# Fitting a nanobody to a Leifsonia flavodoxin-like protein

A histidine sat in the middle of this site, on a helix that also carried acidic, hydrophobic and polar side chains, beside an exposed strand edge. The target was a flavodoxin-like domain-containing protein from Leifsonia, and the binder was a 114-residue nanobody. Every structure and binding outcome here was computed; none was measured.

Target sequence: MRKVIYAGTAFYTGDRISAAILEYASALARQGMSETAFVPARTVTGEFGDVEVLLGPASQLVSEPSDKDWDDIVDDEFAQHLEQSSAKLAPMRPGFLPENQATSQWDDF

Starting nanobody: QVQLVESGGGLVQVGGSLRLSCVVSGSTFGGRRIGWYRQAPGKRREMVADIWGFLFDKYAGSVKGRFTISRDNAKKTSYLQMNNVKPEDTGVYYCRLAGAESYWGQGTQVTVSS

The predicted pose of the binder on its target:
């Protein structure tokens, strides 16, 4: 269970889910893209549901250990989809990559 | 109260086209995961097409290039455009609003006749 802080608001989600969200937000930001995600989560009062989160360059997400004694939230279908989507946005270099400008970290997203 | 209502099913000839609709009420819609599933008699329910709102759609291999999933956020409606239908496309088609909890429609029958 992780506590995720966004824009001064906290929600609680699973270990794998939180990792997948941060990875996807990073992948979107590097491409200059944004997307809304509905994240399986608990509010600070423990209510389970979807939290709508904007992911992308403006996302300032912090994931920290939960301060709640709650069971982990598991949604492998959601986490796997985000993990796969992050991989599709990341440049996958073949064995030859020197020609592309993928190593330039100052390219706009 | 989240409700999903499918419509547009019916009889269609092989090679023909049909458009299914799923109207969602009682929930936010834009950016949510919505998908279409089907179940033929004696078979398991299978994914047909899925929109995640994460820039990527998924299709079952058997329908790729023939079916198109879309949505109209203003109408809270998902569409499944079925083109070049085959006999194996016969079944009950369900829409699903997925998330922390999944919600299903009642299904609409599609029958492909030769």
């Amino acid at each position: 269970m992780r506590k995720v802080i966004y824009a001064g608001t906290a929600f609680y989600t699973g270990d794998r889910i939180s990792a997948a969200i941060l990875e996807y937000a990073s992948a979107l930001a590097r491409q200059g893209m944004s997307e809304t995600a509905f994240v399986p989560a608990r509010t600070v009062t423990g209510e389970f549901g979807d939290v709508e989160v904007l992911l992308g360059p403006a996302s300032q997400l912090v994931s920290e250990p939960s301060d709640k004694d709650w069971d982990d939230i598991v949604d492998d279908e959601f986490a796997q989809h985000l993990e796969q989507s992050s991989a599709k946005l990341a440049p996958m270099r073949p064995g030859f990559l020197p020609e592309n400008q993928a190593t330039s970290q100052w390219d706009d997203f | 109260q989240v409700q999903l209502v499918e419509s547009g099913g019916g009889l269609v000839q092989v090679g023909g086209s049909l458009r299914l609709s799923c109207v969602v009420s009682g929930s936010t819609f834009g950016g949510r995961r919505i998908g279409w599933y089907r179940q033929a008699p004696g078979k398991r329910r299978e994914m047909v097409a899925d929109i995640w709102g994460f820039l990527f759609d998924k299709y079952a291999g058997s329908v790729k290039g023939r079916f198109t999933i879309s949505r109209d956020n203003a109408k809270k409606t998902s569409y499944l455009q079925m083109n070049n239908v085959k006999p194996e496309d016969t079944g009950v088609y369900y829409c699903r609003l997925a998330g922390a909890e999944s919600y299903w429609g009642q299904g609409t029958q599609v029958t492909v006749s030769s």

Numbering is sequential along each chain, with no antibody scheme. Initially, the binder's CDR2 residues W52 and F54 lay against the histidine, target H81. Binder R33 and R96 paired with target E77, while binder R32 and A100 held target D50. Each design was compared with the template, meaning the best design up to that point.

## CDR1, its neighbours and the acidic patch

The predicted binding call for R33I, in CDR1, was no change. The arginine had formed a salt bridge with target E77, whereas the isoleucine variant could not be placed reliably. Contacts therefore could not explain the tie, and the starting design remained the template.

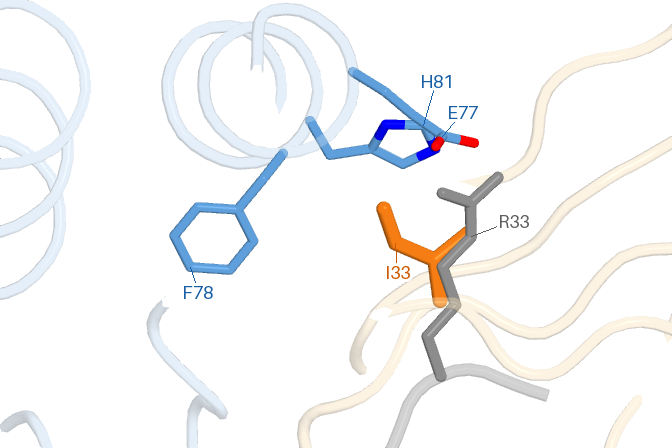
R33I beside target E77, F78 and H81, with the old side chain in gray, the new one in orange and target residues in blue. Here and below, any dashes link polar atoms that lie close in one sampled model; the discussion ignores those that don't recur across predictions.

In the K58N and E101R variant, predicted recognition of the target was better. CDR2 position 58 only grazed the helix before and after. In CDR3, E101 had lacked a steady partner, while R101 hydrogen-bonded to the backbone of target F48. Binder R33 also gained a salt bridge with target D75. Losing a glutamate may have suited this acidic surface, but neither change was tested alone. Both were carried forward.

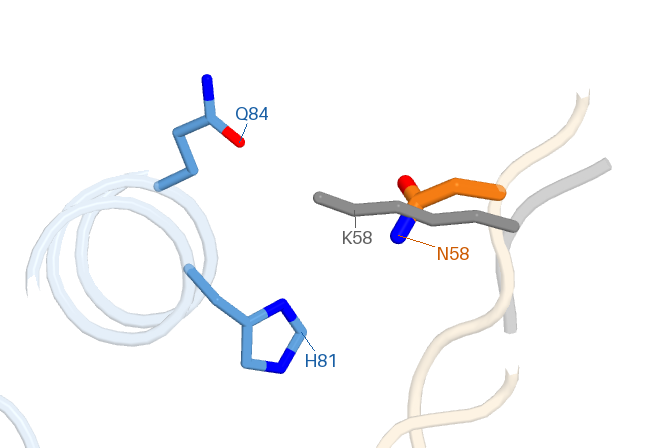
K58N near target H81 and Q84.

For G31Y with W52S, computed binding showed a large loss relative to the template. CDR1's G31 had sat lightly against target T36 and F38, and W52 had covered part of the helix around target H81. No dependable pose emerged. Crowding the strand or removing the broad indole ring could each have been responsible.

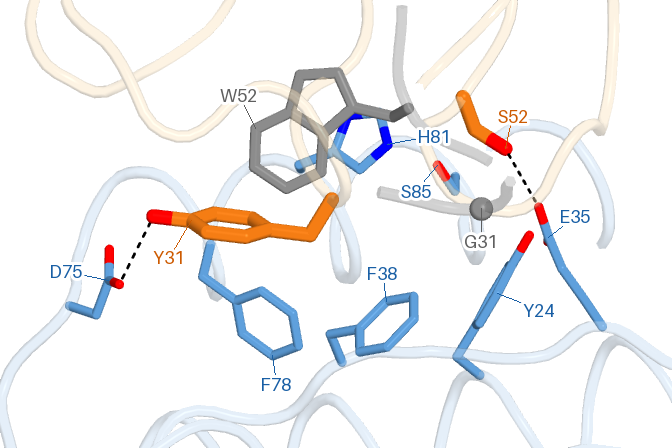
W52S and G31Y among target residues including Y24, F38, F78 and H81.

R33I with A98K made for a better predicted binder, and this became the template. I33 gave up the arginine's salt bridges and rested on target E77 and H81. In CDR3, K98 bridged to target D75 and lay along E77, where alanine had made no lasting contact. Plausibly, lysine took over the charge pairing while isoleucine supplied a close fit.

Binder G31 also gained a backbone hydrogen bond with target F38. CDR2 sat differently too, with W52 reaching target Y24 and L82, and L55 meeting target K88 and L89.

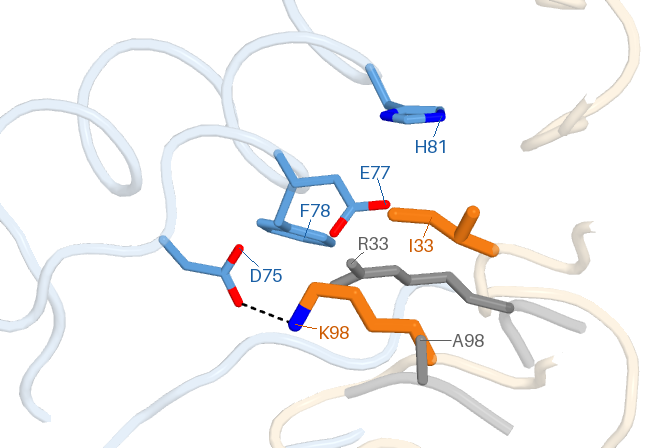
R33I and A98K with target D75, E77, F78 and H81.

The modelled call for I33R with F54S was a large loss. The restored arginine paired with target D75 and leaned on F78, replacing the isoleucine's contacts. S54 made a backbone hydrogen bond to target E35 but lacked the ring that had covered M33 and E35. Binder T28 and G31 also lost their hold on target F38. The cost could not be divided between the two changes.

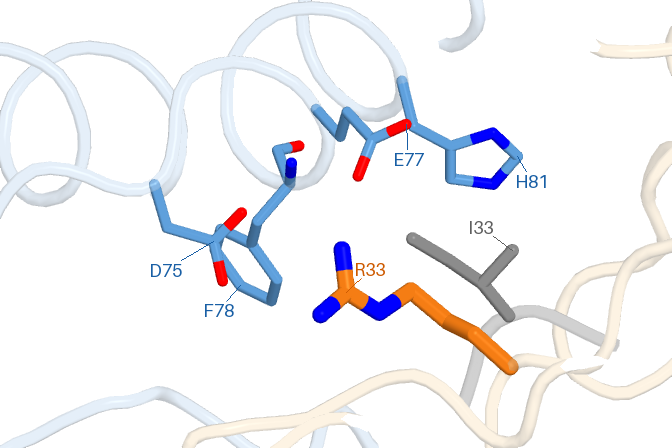
I33R facing target D75, E77, F78 and H81.

## The strands and the hydrophobic surface beside them

In the F54W and L55W variant, predicted recognition was intact, and the template was kept. W54 stayed against target E35 and hydrogen-bonded to it through the backbone. W55 lay on target M33, whereas leucine had contacted K88 and L89. The tip of CDR2 seemed able to accommodate larger hydrophobic residues by rearranging, with no net benefit.

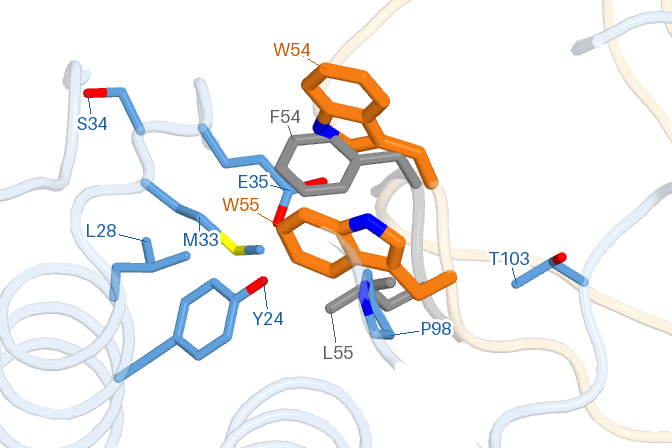
L55W and F54W near target Y24, M33 and E35, with the old binder superimposed on the new pose.

When G31I with A100N was examined, predicted binding fell far below the template's, and the complex had no trustworthy arrangement. G31 had bonded to the backbone of target F38. CDR3's A100 had nestled against target P40, F48, G49 and D50, with a backbone hydrogen bond to the last. Such close approaches probably left little room for larger side chains.

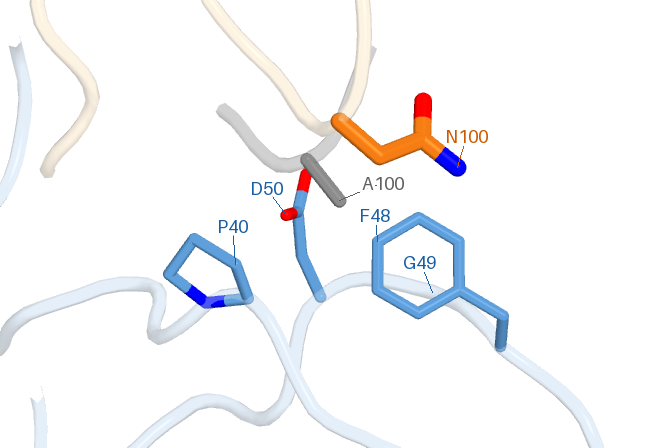
A100N against target P40, F48, G49 and D50.

W52N with G53E made for a far worse binder in the prediction, again without a reliable pose. W52 had spanned target Y24, H81, L82 and S85, a surface that a small polar asparagine could hardly cover. G53 had lain just beside target E35, so a glutamate there might also have introduced repulsion.

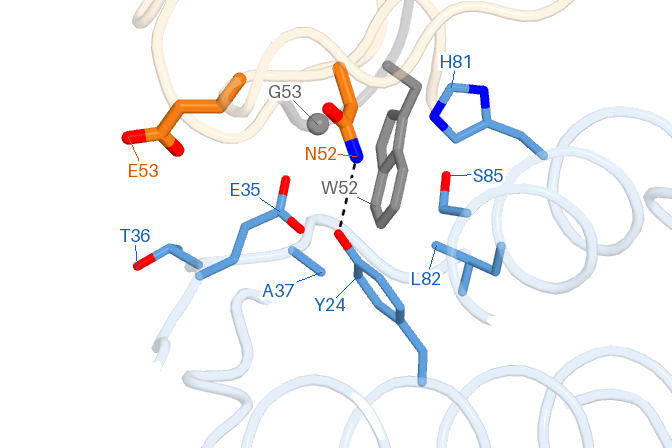
W52N and G53E with target Y24, E35, H81, L82 and S85.

The computed call for W52L with R96H was a loss. Leucine kept contact with target Y24 and H81 but no longer reached L82 or S85. In CDR3, the shorter, mostly neutral histidine gave up the salt bridge to target E77. Binder Y37 gained a hydrogen bond to that glutamate, but the new contacts apparently did not make up for those lost.

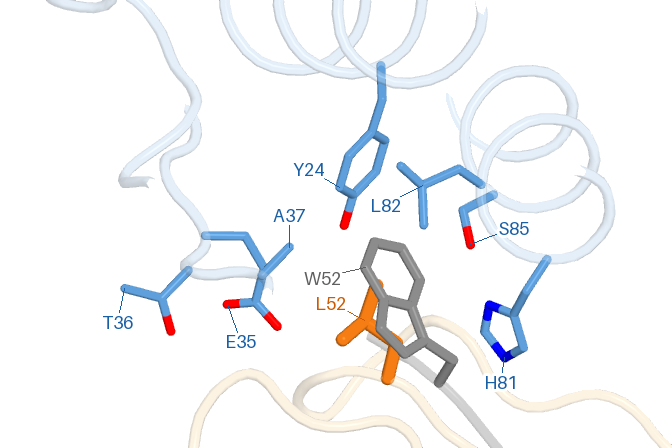
W52L among target Y24, H81, L82 and S85.

In the G99R variant, predicted recognition was poorer. This CDR3 glycine had only skimmed target D50 and D75, and arginine added a salt bridge to target D50. However, binder A100 lost its backbone bond to that same aspartate and its contact with target P40, while binder G31 lost its bond to target F38. This single change suggested that an attractive charge pair could cost more in backbone fit than it returned.

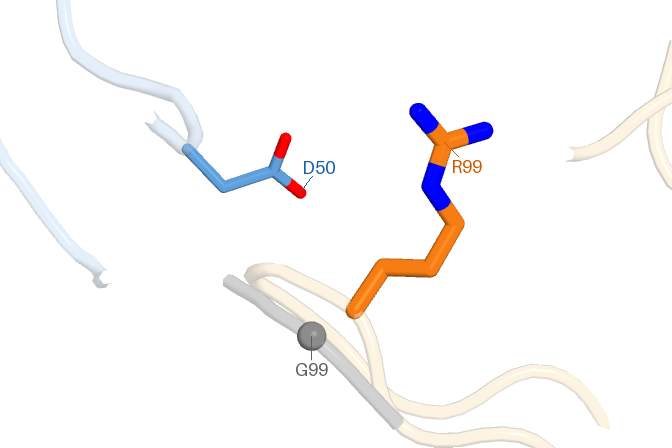
G99R next to target D50.

For G31I with binder D50H, modelled binding showed a loss relative to the template. I31 touched target Y24, E35, T36 and A37, and its backbone bond moved from target F38 to T36. In CDR2, H50 removed an acid close to target E77 but also surrendered the aspartate's hydrogen bond and packing with target H81. The shifted strand pairing or the looser hold on the histidine may have outweighed the added contacts.

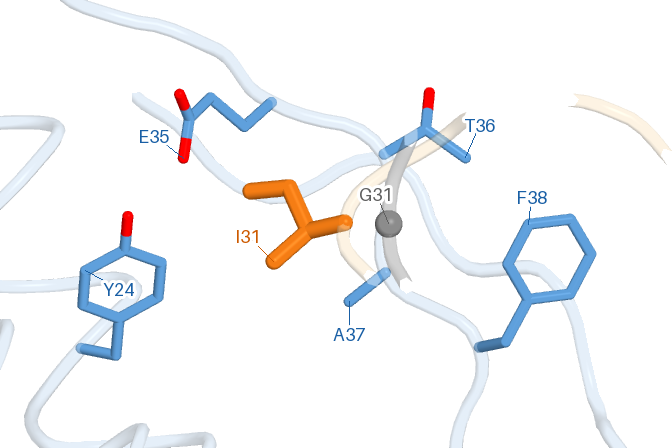
G31I alongside target Y24, E35, T36, A37 and F38.

## The helix face and the loops around it

F56S made for a far better predicted binder and was carried forward. The CDR2 phenylalanine had simply rested on target H81 and Q84. Serine kept both contacts and hydrogen-bonded to both residues, including the backbone of H81. Binder I33 and W52 now reached target F78, and framework Y37 bonded to target E77, although W52 left target S85. A small hydroxyl group probably matched this polar stretch and let its neighbours settle closer.

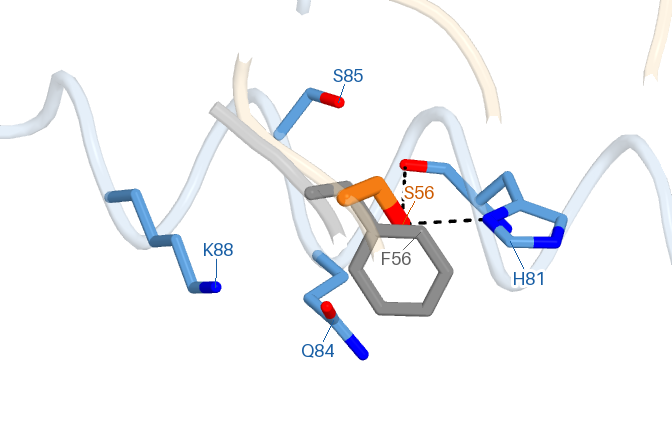
F56S beside target H81, Q84, S85 and K88.

The predicted call for G31R with I51F was a large loss. R31 lay on target T36 and F38 without the glycine's backbone bond, while CDR2 position 51 stayed marginal to target H81. Binder W52 and F54 each lost an interaction with target E35. The result fitted a need for glycine at position 31, though the bulkier F51 might also have disturbed CDR2.

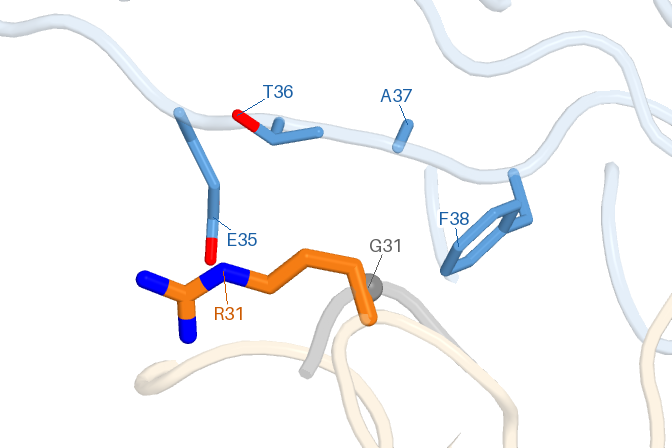
G31R at target E35, T36, A37 and F38.

In the I33T and S56E variant, computed recognition was far poorer. Threonine lost nearly all of the isoleucine's contact with target E77, F78 and H81. E56 gained a salt bridge to target K88 and still bonded to H81, but lacked the serine's hydrogen bonds to target Q84 and the H81 backbone. The new charge pair seemingly could not offset the poorer fit.

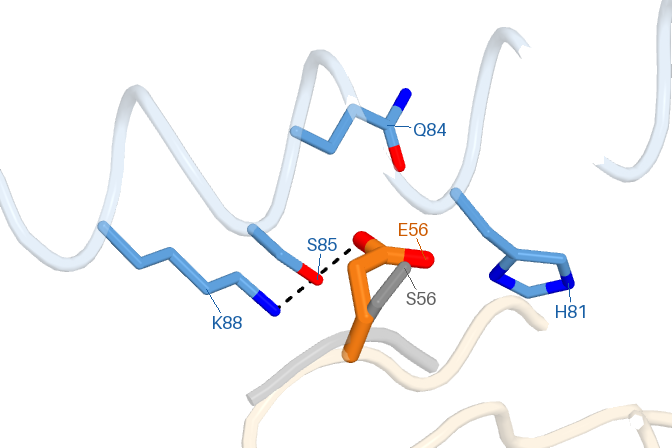
S56E with target H81, Q84, S85 and K88.

For L55Q, predicted binding came out level with the template, which stayed in place. Glutamine preserved the backbone hydrogen bond to target K88 but dropped the leucine's packing on S85, K88 and L89. Nearby CDR2 contacts with target Q80 and Q84 also lapsed. The tie suggested that the side chain at position 55 contributed little.

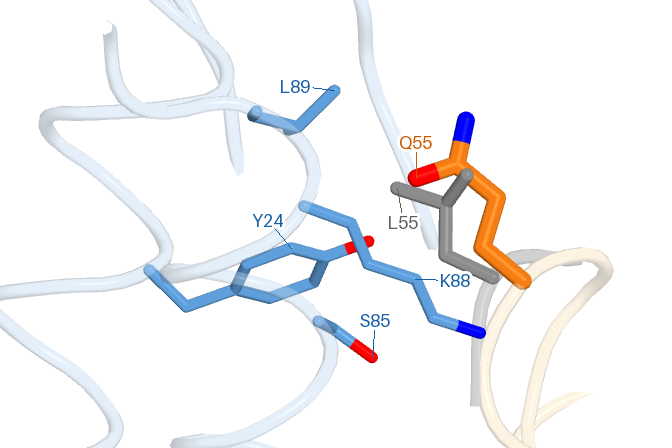
L55Q near target Y24, S85, K88 and L89.

L55I with D57E made for an essentially unchanged binder by prediction, and neither was adopted. Isoleucine reproduced the leucine's contacts with target S85, K88 and L89, and E57 retained the backbone hydrogen bond to target Q84. Both CDR2 changes conserved the local chemistry, which probably explained the tie.

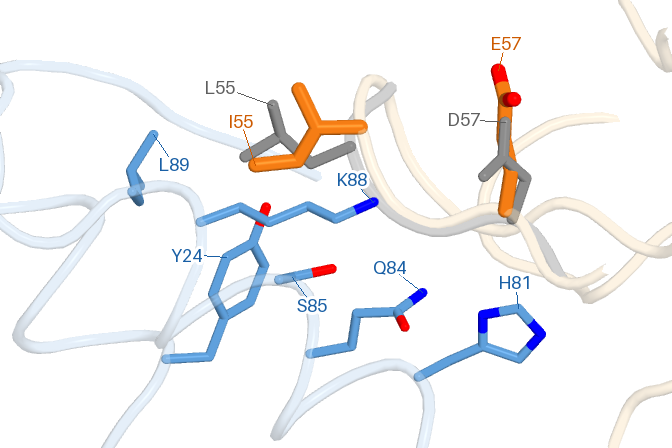
L55I and D57E along target Q84, S85, K88 and L89.

The modelled call for R32Q with K98R was a large loss. Q32 still lay on target F38 but lost CDR1's salt bridge to target D50. R98 kept the bridge to target D75 and added one to E77, while CDR2 shed contacts with target Q80 and Q84. The missing charge at position 32 was a plausible cause, but it was not tested separately.

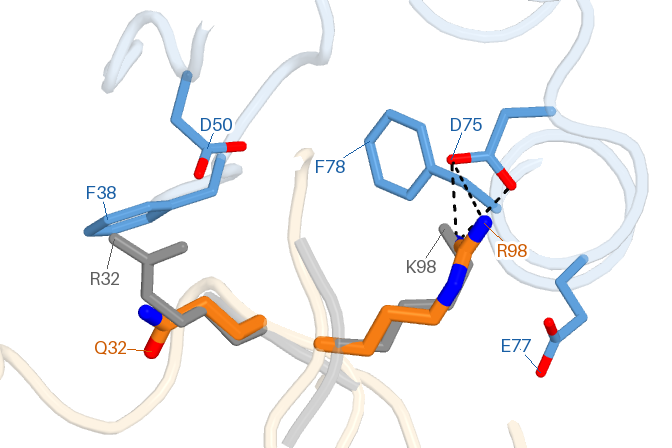
K98R and R32Q with target F38, D50, D75, E77 and F78.

In the variant with binder D50M and S56F, predicted recognition was far poorer. Methionine removed the like charge near target E77, along with the hydrogen bond to target H81. F56 exchanged the serine's hydrogen bonds for packing on target Y24, S85, K88 and L89, and binder W52 came away from target E35 and F78. Given the earlier effect of F56S alone, reversing it probably explained much of the loss.

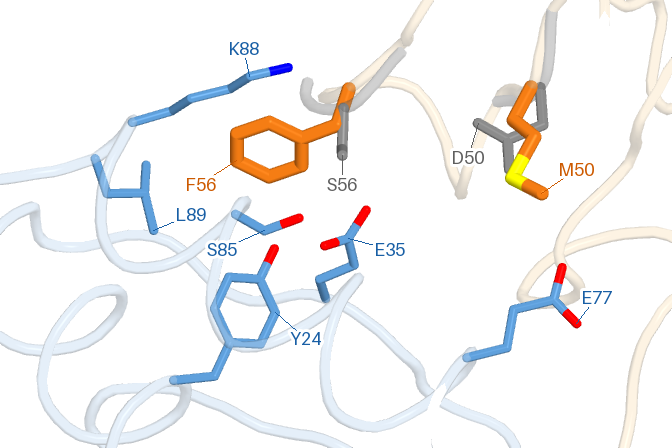
S56F and D50M near target Y24, E77, S85, K88 and L89, with the old binder overlaid on the new pose.

## The whole interface

The best design was the F56S template, which carried R33I, F56S, K58N, A98K and E101R. It was predicted to bind far better than the starting nanobody, with a confidently modelled interface.

Final nanobody: QVQLVESGGGLVQVGGSLRLSCVVSGSTFGGRIIGWYRQAPGKRREMVADIWGFLSDNYAGSVKGRFTISRDNAKKTSYLQMNNVKPEDTGVYYCRLKGARSYWGQGTQVTVSS

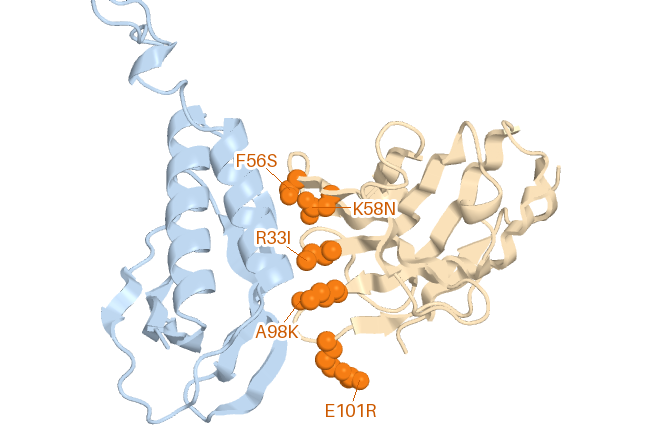
The final complex, with the target in pale blue, the binder in pale orange and side chains that differ from the start as orange spheres.

Around target H81, the predictions favored a mix of hydrophobic cover and short polar groups. The clearest evidence was for serine at binder position 56, bonding to target H81 and Q84. Paired changes also pointed to a large aromatic at 52, isoleucine at 33 and aspartate at 50, despite that aspartate's nearness to target E77.

The target's acids were best met by binder R32 at target D50, binder R96 at target E77 and binder K98 at target D75. Along the strands, the favored binder residues were small, with G31 and A100 allowing backbone hydrogen bonds. Binder position 54 accepted either aromatic tried, and 55 tolerated varied side chains.

The predictions argued against enlarging binder positions 31, 99 or 100, shrinking W52, or putting bulk back at 56, although several of those warnings rested on paired changes. They also disfavored designs that gained a salt bridge while giving up close packing or backbone hydrogen bonds.